# Substitutions in a minibinder against an AsnC/Lrp ligand-binding domain

The target was a transcription regulator AsnC/Lrp ligand binding domain-containing protein from Chloroflexota.

Target sequence: MKAYVLVVANPGATKAVYAALSEVKGVTACHEVMGPYDIVAEIDVEDLADVPPILSDHIRTIPGVESTTSLVTFPE

Starting minibinder: SPESAAFGKAPRIVPDNGKIVAAFHMSKEGNMTREQAIENVRETYRAVGASEEEIERLVKYLAENAPENMTDDEAFELIIEFVKLEQ

Structure prediction before any mutation:
Amino acid sequence: MKAYVLVVANPGATKAVYAALSEVKGVTACHEVMGPYDIVAEIDVEDLADVPPILSDHIRTIPGVESTTSLVTFPE
Amino acid sequence: SPESAAFGKAPRIVPDNGKIVAAFHMSKEGNMTREQAIENVRETYRAVGASEEEIERLVKYLAENAPENMTDDEAFELIIEFVKLEQ
Repeated sequence: MKAYVLVVANPGATKAVYAALSEVKGVTACHEVMGPYDIVAEIDVEDLADVPPILSDHIRTIPGVESTTSLVTFPE
Repeated sequence: SPESAAFGKAPRIVPDNGKIVAAFHMSKEGNMTREQAIENVRETYRAVGASEEEIERLVKYLAENAPENMTDDEAFELIIEFVKLEQ
């Protein structure tokens, strides 16, 4: 299964947050985007329960992350 | 709709064949009340097209199981538990 994490970074922090997200274990893709979010990170997991600790320990701890919106998906 | 526009501003990143089973917004504050978690769920789930019936089941779960105050992480863990119980 896959989670999409829509990240808003503090002003001027996008490049540093992008670099840090790209190194998080479980993150398989990062995209800098235009619009209300700055970065989209894709996370592949085997279990739903793996998503919250990745967010709490490895994403939300990155300096310059202002907010996250997580969308957890199942394959159809 | 305006709710869809809030999520629809991002690129099309949700997989073509994926079904969204959980959606949750977390701010820098890191904490929320039970009422704030319920409002969060209403906003985020409506934006992704969940039915009012689905939303009310999760709202009821939070009303019965969430502490008065919690971290954003604890709130998300409760949502994940609800999704697992529904399966």

Every structure and binding outcome here came from computation, and none was measured.

## 1. P15L/M26T

The first mutant was P15L/M26T, and its predicted binding worsened against the starting design, which remained the template. In a binder loop, Pro15 had rested on target Tyr4, whereas leucine found no stable partner. On the binder's strand, Thr26 kept methionine's contact with target Arg60 and its backbone hydrogen bond to target Thr68. However, neighboring Ser27 and Lys28 lost their hydrogen bonds to target Arg60 and Glu66.

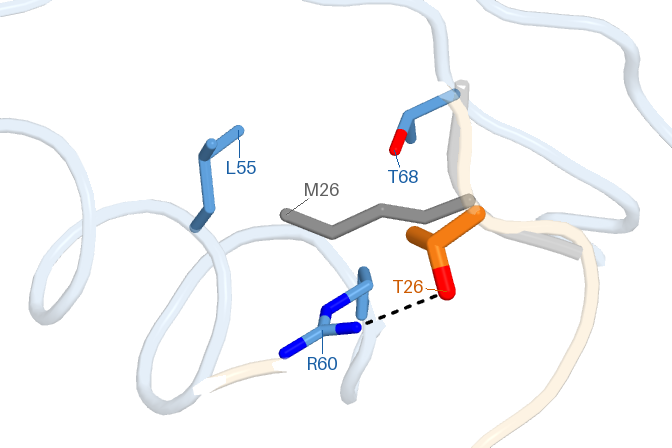
M26T near target Leu55, Arg60 and Thr68, with the old side chain gray, the new one orange and target residues blue. The close-ups each come from a single predicted structure, whose polar contacts are dashed; a bond that most other predictions lack is treated as absent in the text.

## 2. A23T/M26Y

A23T/M26Y made the binder less sticky toward the target in the model. On the binder's strand, Thr23 added a hydrogen bond to the backbone of target Ser70, and Tyr26 reached target Leu55, but binder Ser27 lost its bond to target Arg60. The bulkier side chains may have disturbed this end of the strand.

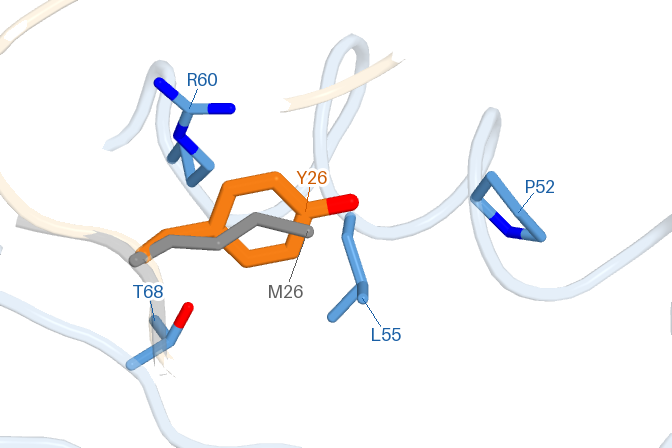
M26Y with target Pro52, Leu55, Arg60 and Thr68.

## 3. A22Q

Compared with the template, the A22Q mutant showed a large loss of predicted affinity. Like alanine, binder Gln22 lay against target Val72 and paired with its backbone. Elsewhere, binder Lys19 and Val21 gained contacts, while Phe76 lost touch with target Ser70. A long polar side chain probably fitted poorly beside the nonpolar valine, though the contacts hardly explained so large a drop.

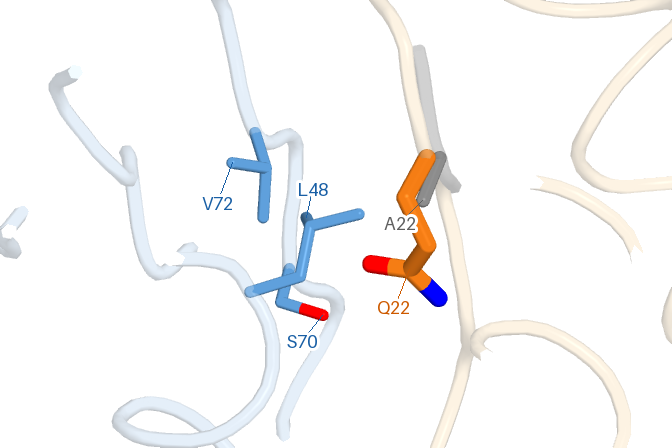
A22Q with target Leu48, Ser70 and Val72.

## 4. A6L/I13L

After A6L/I13L, computed affinity was about level with the template, which was retained. Both positions lay in binder loops. Leu6 only grazed target Leu71, and Leu13 gave up isoleucine's packing against target Tyr4 and Val40. That packing appeared dispensable, unless the other substitution compensated.

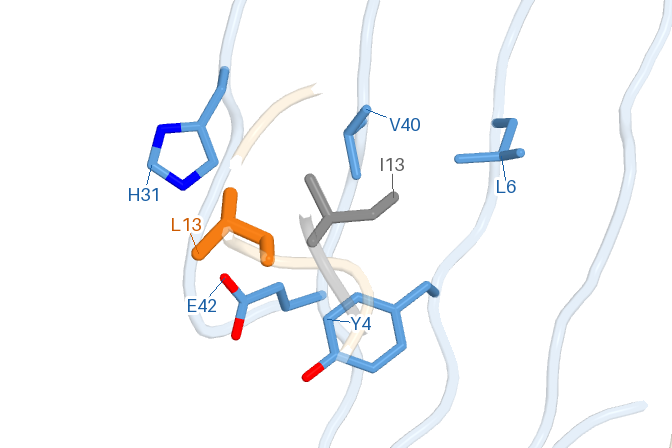
I13L with target Tyr4, Leu6, His31 and Val40.

## 5. A23G/K28Q

When A23G/K28Q was made, predicted binding went down. Binder Gly23, like alanine, just brushed target Ser70 and Leu71. Loop residue Gln28 kept the backbone bond to target Glu66, packed against that residue and added a hydrogen bond to the backbone of target Val65. These gains did not explain the result, although glycine's flexibility may have loosened the strand.

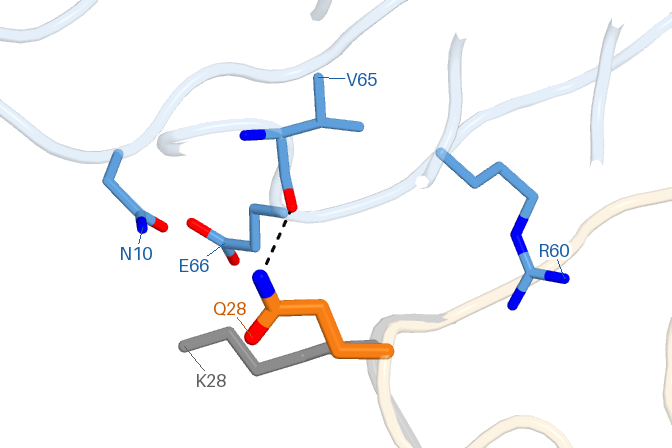
K28Q with target Asn10, Arg60, Val65 and Glu66.

## 6. F7L/I13Y/H25K

According to the prediction, F7L/I13Y/H25K bound about as well as the template, and it was not carried forward. Binder position 7 stayed marginal, and Tyr13 traded target Tyr4 and Val40 for Val33. On the binder's strand, Lys25 lost histidine's hydrogen bonds to target Thr68 and Thr69. The bond from binder Lys28 to target Glu66 also disappeared, while binder Met26 and Asp73 gained packing on the target's helix. Gains and losses may have canceled.

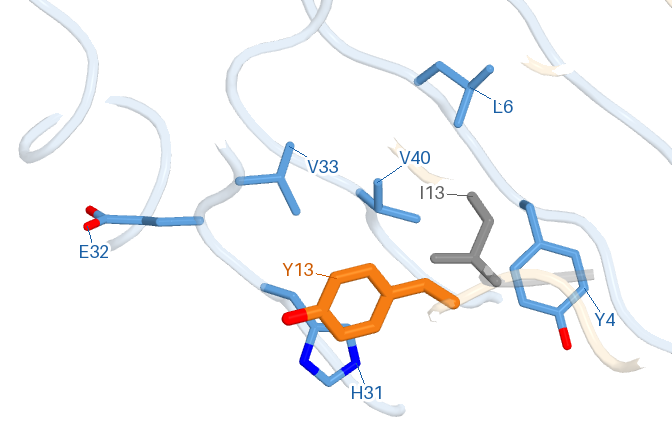
I13Y with target Tyr4, His31, Val33 and Val40.

## 7. G18L/I20Y/A23R

Next came G18L/I20Y/A23R, for which predicted binding worsened sharply. No reliable bound arrangement emerged, so the new contacts were unknown. The original binder residues had only skimmed the target, between Ser70 and Glu76. Enlarging them all at once may have obstructed strand pairing, but no single substitution could be blamed.

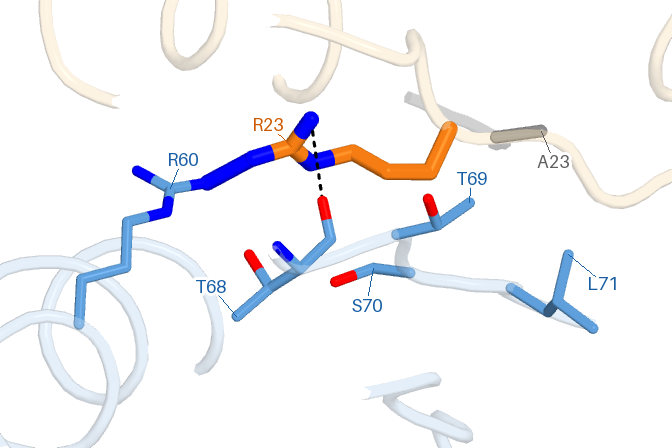
A23R with target Thr68, Thr69, Ser70 and Leu71.

## 8. A22M/F76D

A22M/F76D left the binder far less sticky in the model, with no dependable placement on the target. Binder Ala22 had sat against target Val72, and Phe76, in the binder's third helix, had covered target Val51, Pro52, Leu55 and Ser70. Burying a charged aspartate in that largely nonpolar patch would be costly, and methionine may have added crowding.

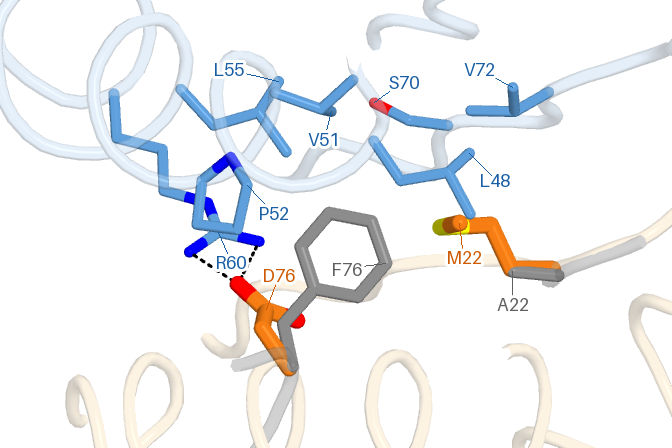
F76D and A22M with target Val51, Pro52, Leu55, Ser70 and Val72.

## 9. G18M/K19W/I80K

Relative to the template, G18M/K19W/I80K showed a steep loss of predicted affinity, and its position on the target was uncertain. On the binder's strand, Gly18 had made only glancing contact, and Lys19 had paired with the backbone of target Phe74. Helical Ile80 had lain against target Leu48 and Pro52. A charge on that hydrophobic surface was a plausible cause, though the bulkier strand could also have contributed.

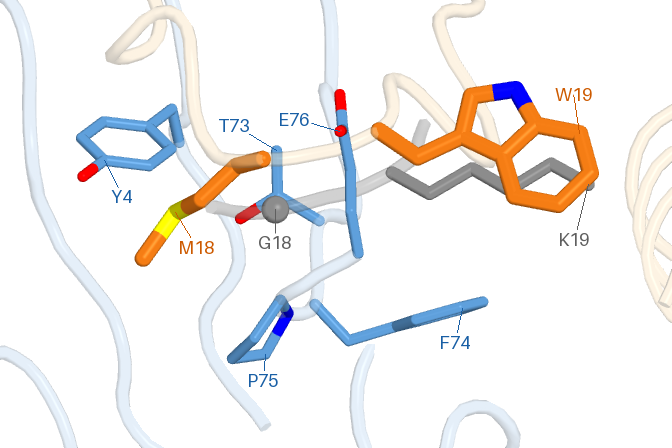
K19W and G18M with target Thr73, Phe74, Pro75 and Glu76.

## 10. M26T

After M26T alone, the binder had lower computed affinity than the template. Its contacts with target Arg60 and Thr68 persisted, but binder Lys28 again lost its backbone bond to target Glu66. Short, branched threonine perhaps filled this site less well than flexible methionine. The first mutant's decline therefore did not require P15L.

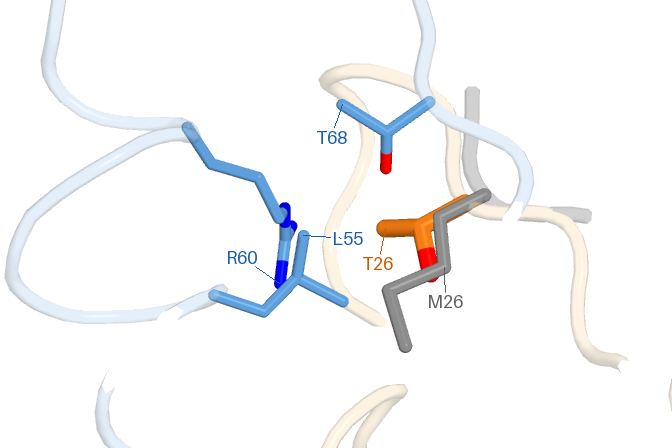
M26T with target Leu55, Arg60 and Thr68.

## 11. V14L/F76L

With V14L/F76L, predicted binding fell. In the binder's loops, Leu14 reached target Tyr4, which valine had not, and Phe7 settled against target Tyr37. Binder Leu76, however, kept only target Pro52, losing Val51, Leu55 and Ser70. Leucine, though hydrophobic, seemed too small to replace the aromatic ring.

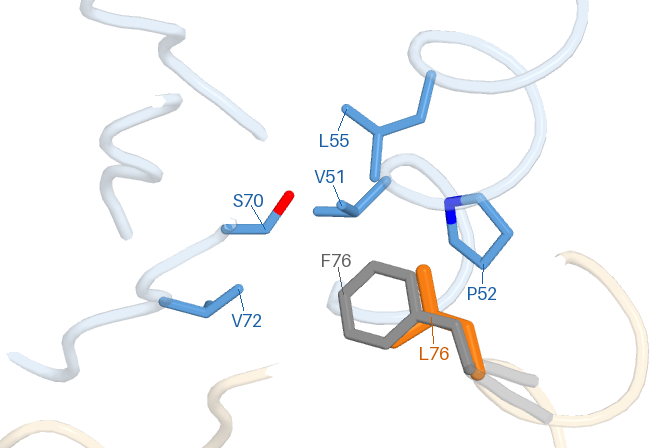
F76L with target Val51, Pro52, Leu55 and Ser70.

## 12. F24Y/I80M

The F24Y/I80M mutant was predicted to bind far worse than the template, and no trustworthy complex was obtained. Binder Phe24 had paired with the backbone of target Ser70, and Ile80 had met target Leu48 and Pro52. An added hydroxyl or the loss of isoleucine's branched shape may have upset close packing, but the effects could not be separated.

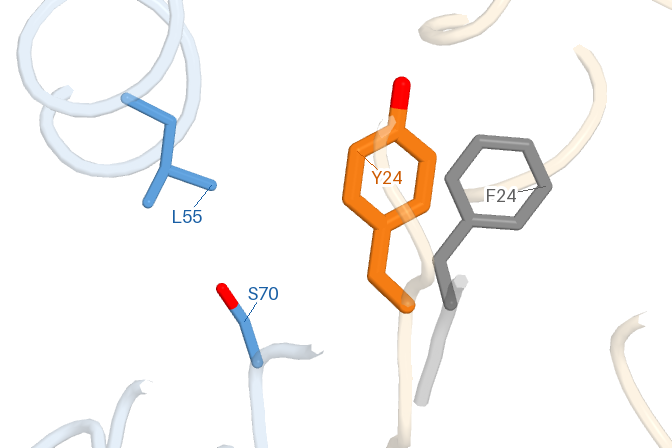
F24Y with target Leu55 and Ser70.

## 13. F76L

F76L was then tested alone, and modelled binding worsened greatly. Binder Leu76 again retained only target Pro52, and binder Lys28 lost its bond to target Glu66. This isolated the value of phenylalanine, whose ring presumably bridged the target's helix and strand. The milder decline of V14L/F76L suggested that V14L had offset part of the cost.

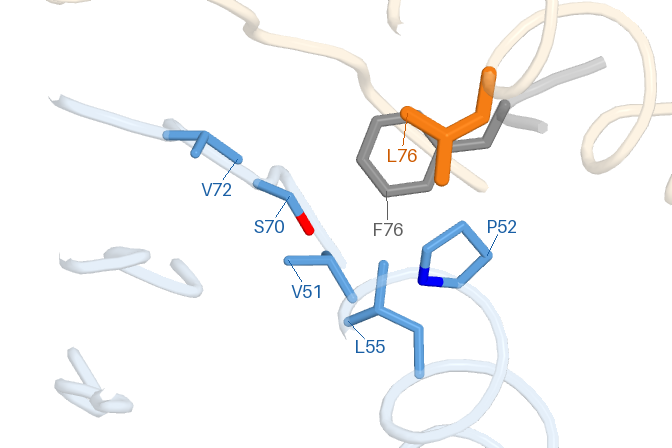
F76L with target Val51, Pro52, Leu55, Ser70 and Val72.

## 14. E77D/V83K

E77D/V83K rendered the binder much less sticky in the prediction. In its third helix, Glu77 had packed against target Pro52 and Val83 against target Leu48, and both replacements made only faint contact. Aspartate was probably too short, and charged lysine a poor partner for leucine.

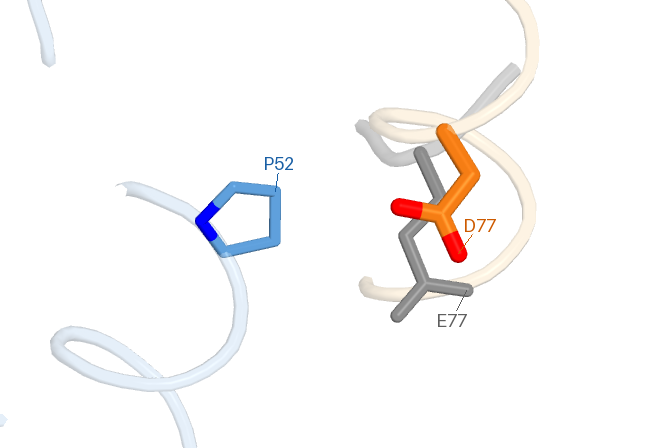
E77D with target Pro52.

## 15. M26Q/E29D

Compared with the template, M26Q/E29D showed a gain in predicted affinity, and it became the new template. Binder Gln26 kept methionine's contacts with target Arg60 and Thr68, and loop position 29 had no lasting target contact before or after. The contacts thus left the gain unexplained. Glutamine might suit the arginine by combining methionine's reach with a polar tip, but it was never tested alone.

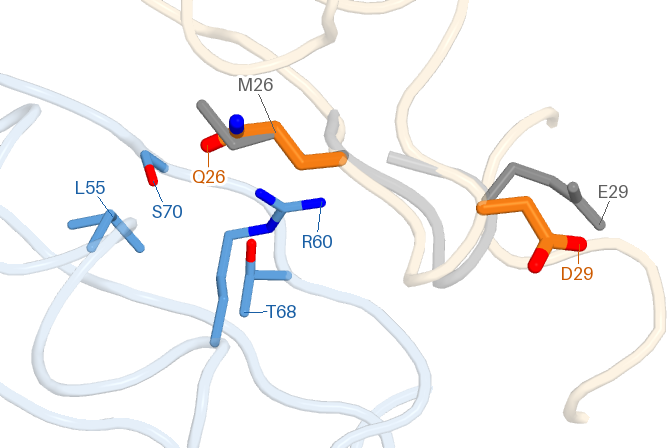
M26Q and E29D with target Leu55, Arg60, Thr68 and Ser70.

## 16. N17R/I80V

After N17R/I80V, expected affinity dropped below that of the new template. In a binder loop, Arg17 lost asparagine's light contact with target Pro75 and Glu76. Binder Val80 still met target Leu48 and Pro52 and added Ala49. The smaller side chain may have filled the space less snugly, though the contacts gave no clear cause.

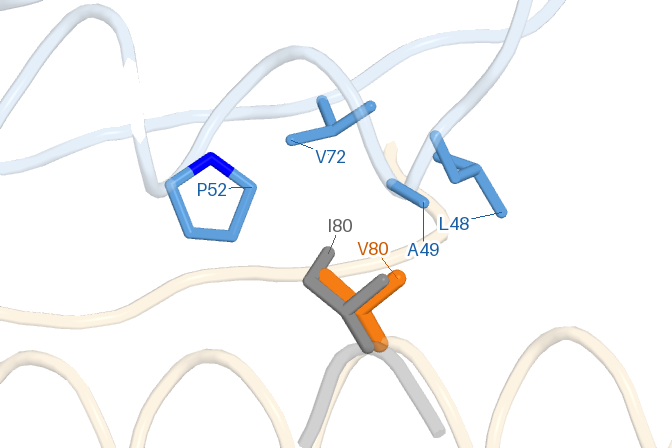
I80V with target Leu48, Ala49, Pro52 and Val72.

## 17. T44N

When T44N was introduced, predicted binding went up, and the mutant became the template. Position 44, in the binder's first helix, only brushed target Thr69 with either side chain, and the salt bridge from binder Asp72 to target Arg60 was lost. The gain belonged to this substitution, but the contacts did not account for it.

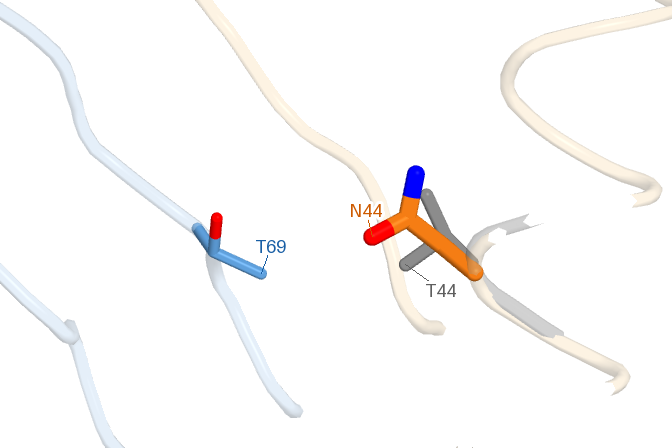
T44N with target Thr69.

## 18. H25R/Q26M

According to the prediction, H25R/Q26M bound far worse than the template. Binder Arg25 lost histidine's hydrogen bond to target Thr69. Met26 kept the backbone pairing but shifted from target Arg60 to Leu55 and Ser56, and binder Lys28 let go of target Glu66. Binder Asp72 regained its salt bridge without rescuing the mutant. Since H25K had lost the same Thr69 bond in a neutral mutant, that loss alone seemed an insufficient explanation.

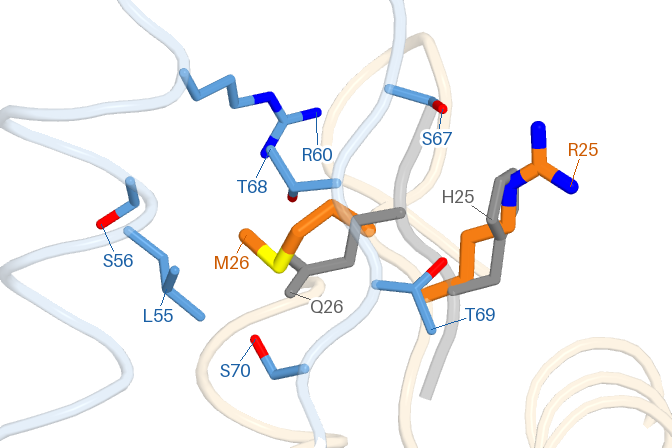
Q26M and H25R with target Leu55, Ser56, Arg60, Thr68 and Thr69.

## 19. E3P/I13K/G18V

For E3P/I13K/G18V, predicted binding improved, and the mutant became the template. Binder position 3 stayed clear of the target. Lys13 kept the contact with target Val40 and added His31, while Val18 packed against target Thr73, which glycine had not. Binder Val14 also reached target Tyr4, and Asn17 formed a backbone hydrogen bond with target Glu76. Strand-favoring valine may have helped extend the pairing, but no substitution was isolated.

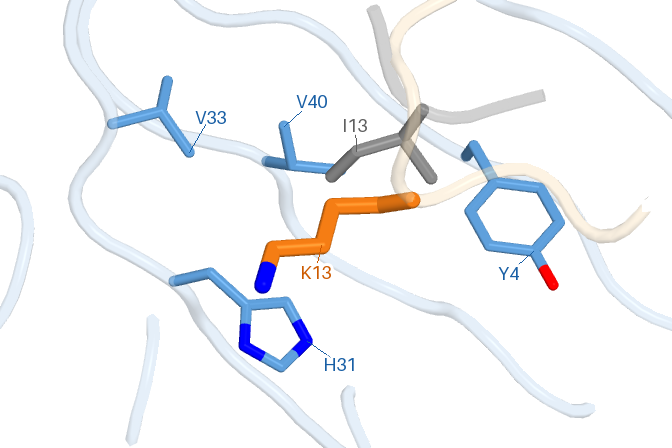
I13K with target Tyr4, His31, Val33 and Val40.

## Final design

The best design carried E3P/I13K/G18V/M26Q/E29D/T44N. It was predicted to bind far better than the starting design, with a confidently modelled interface.

Final sequence: SPPSAAFGKAPRKVPDNVKIVAAFHQSKDGNMTREQAIENVRENYRAVGASEEEIERLVKYLAENAPENMTDDEAFELIIEFVKLEQ

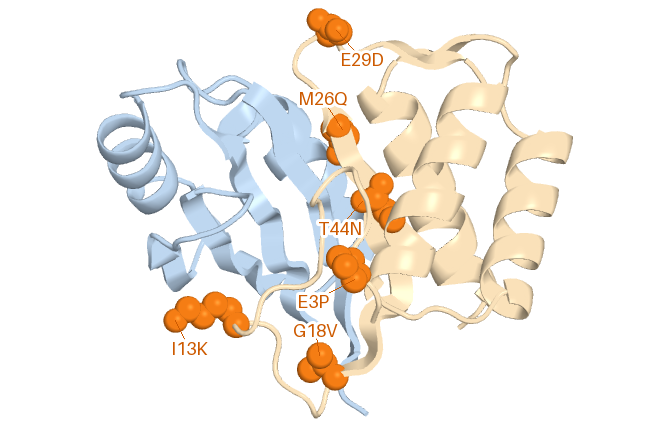
The final complex, with the target pale blue, the binder pale orange and side chains that differ from the start as orange spheres.

## What the predictions favored for this target

The predictions favored a binder strand paired along the target's own. Across binder residues 17 to 28, backbone hydrogen bonds reached target Glu76, Phe74, Val72, Ser70, Thr68 and Glu66. Small alanine was preferred at binder position 22, beside target Val72. Valine at 18 and glutamine at 26 belonged to improved mutants, though neither was tested alone, and threonine at 26 was disfavored. Binder Ala23, Phe24 and His25 were best retained, on evidence from combined substitutions only.

The target's helix called for well-fitted hydrophobic partners. Binder Phe76 was the clearest requirement, since even leucine there was very costly in the model. Ile80 and Val83 covered target Leu48, while Glu77 reached target Pro52 and Asp72 and Asp73 paired with target Arg60. Mutants that put a charge at binder position 76, 80 or 83 all fared far worse, although each carried other substitutions.

The binder loop around position 13 appeared more forgiving and ended with lysine against target His31 and Val40. Asparagine was favored over threonine at binder position 44 for reasons that remained unclear. Overall, the predictions argued against crowding the paired strand, shrinking or charging the helix's hydrophobic face, and assuming that an added contact meant tighter binding.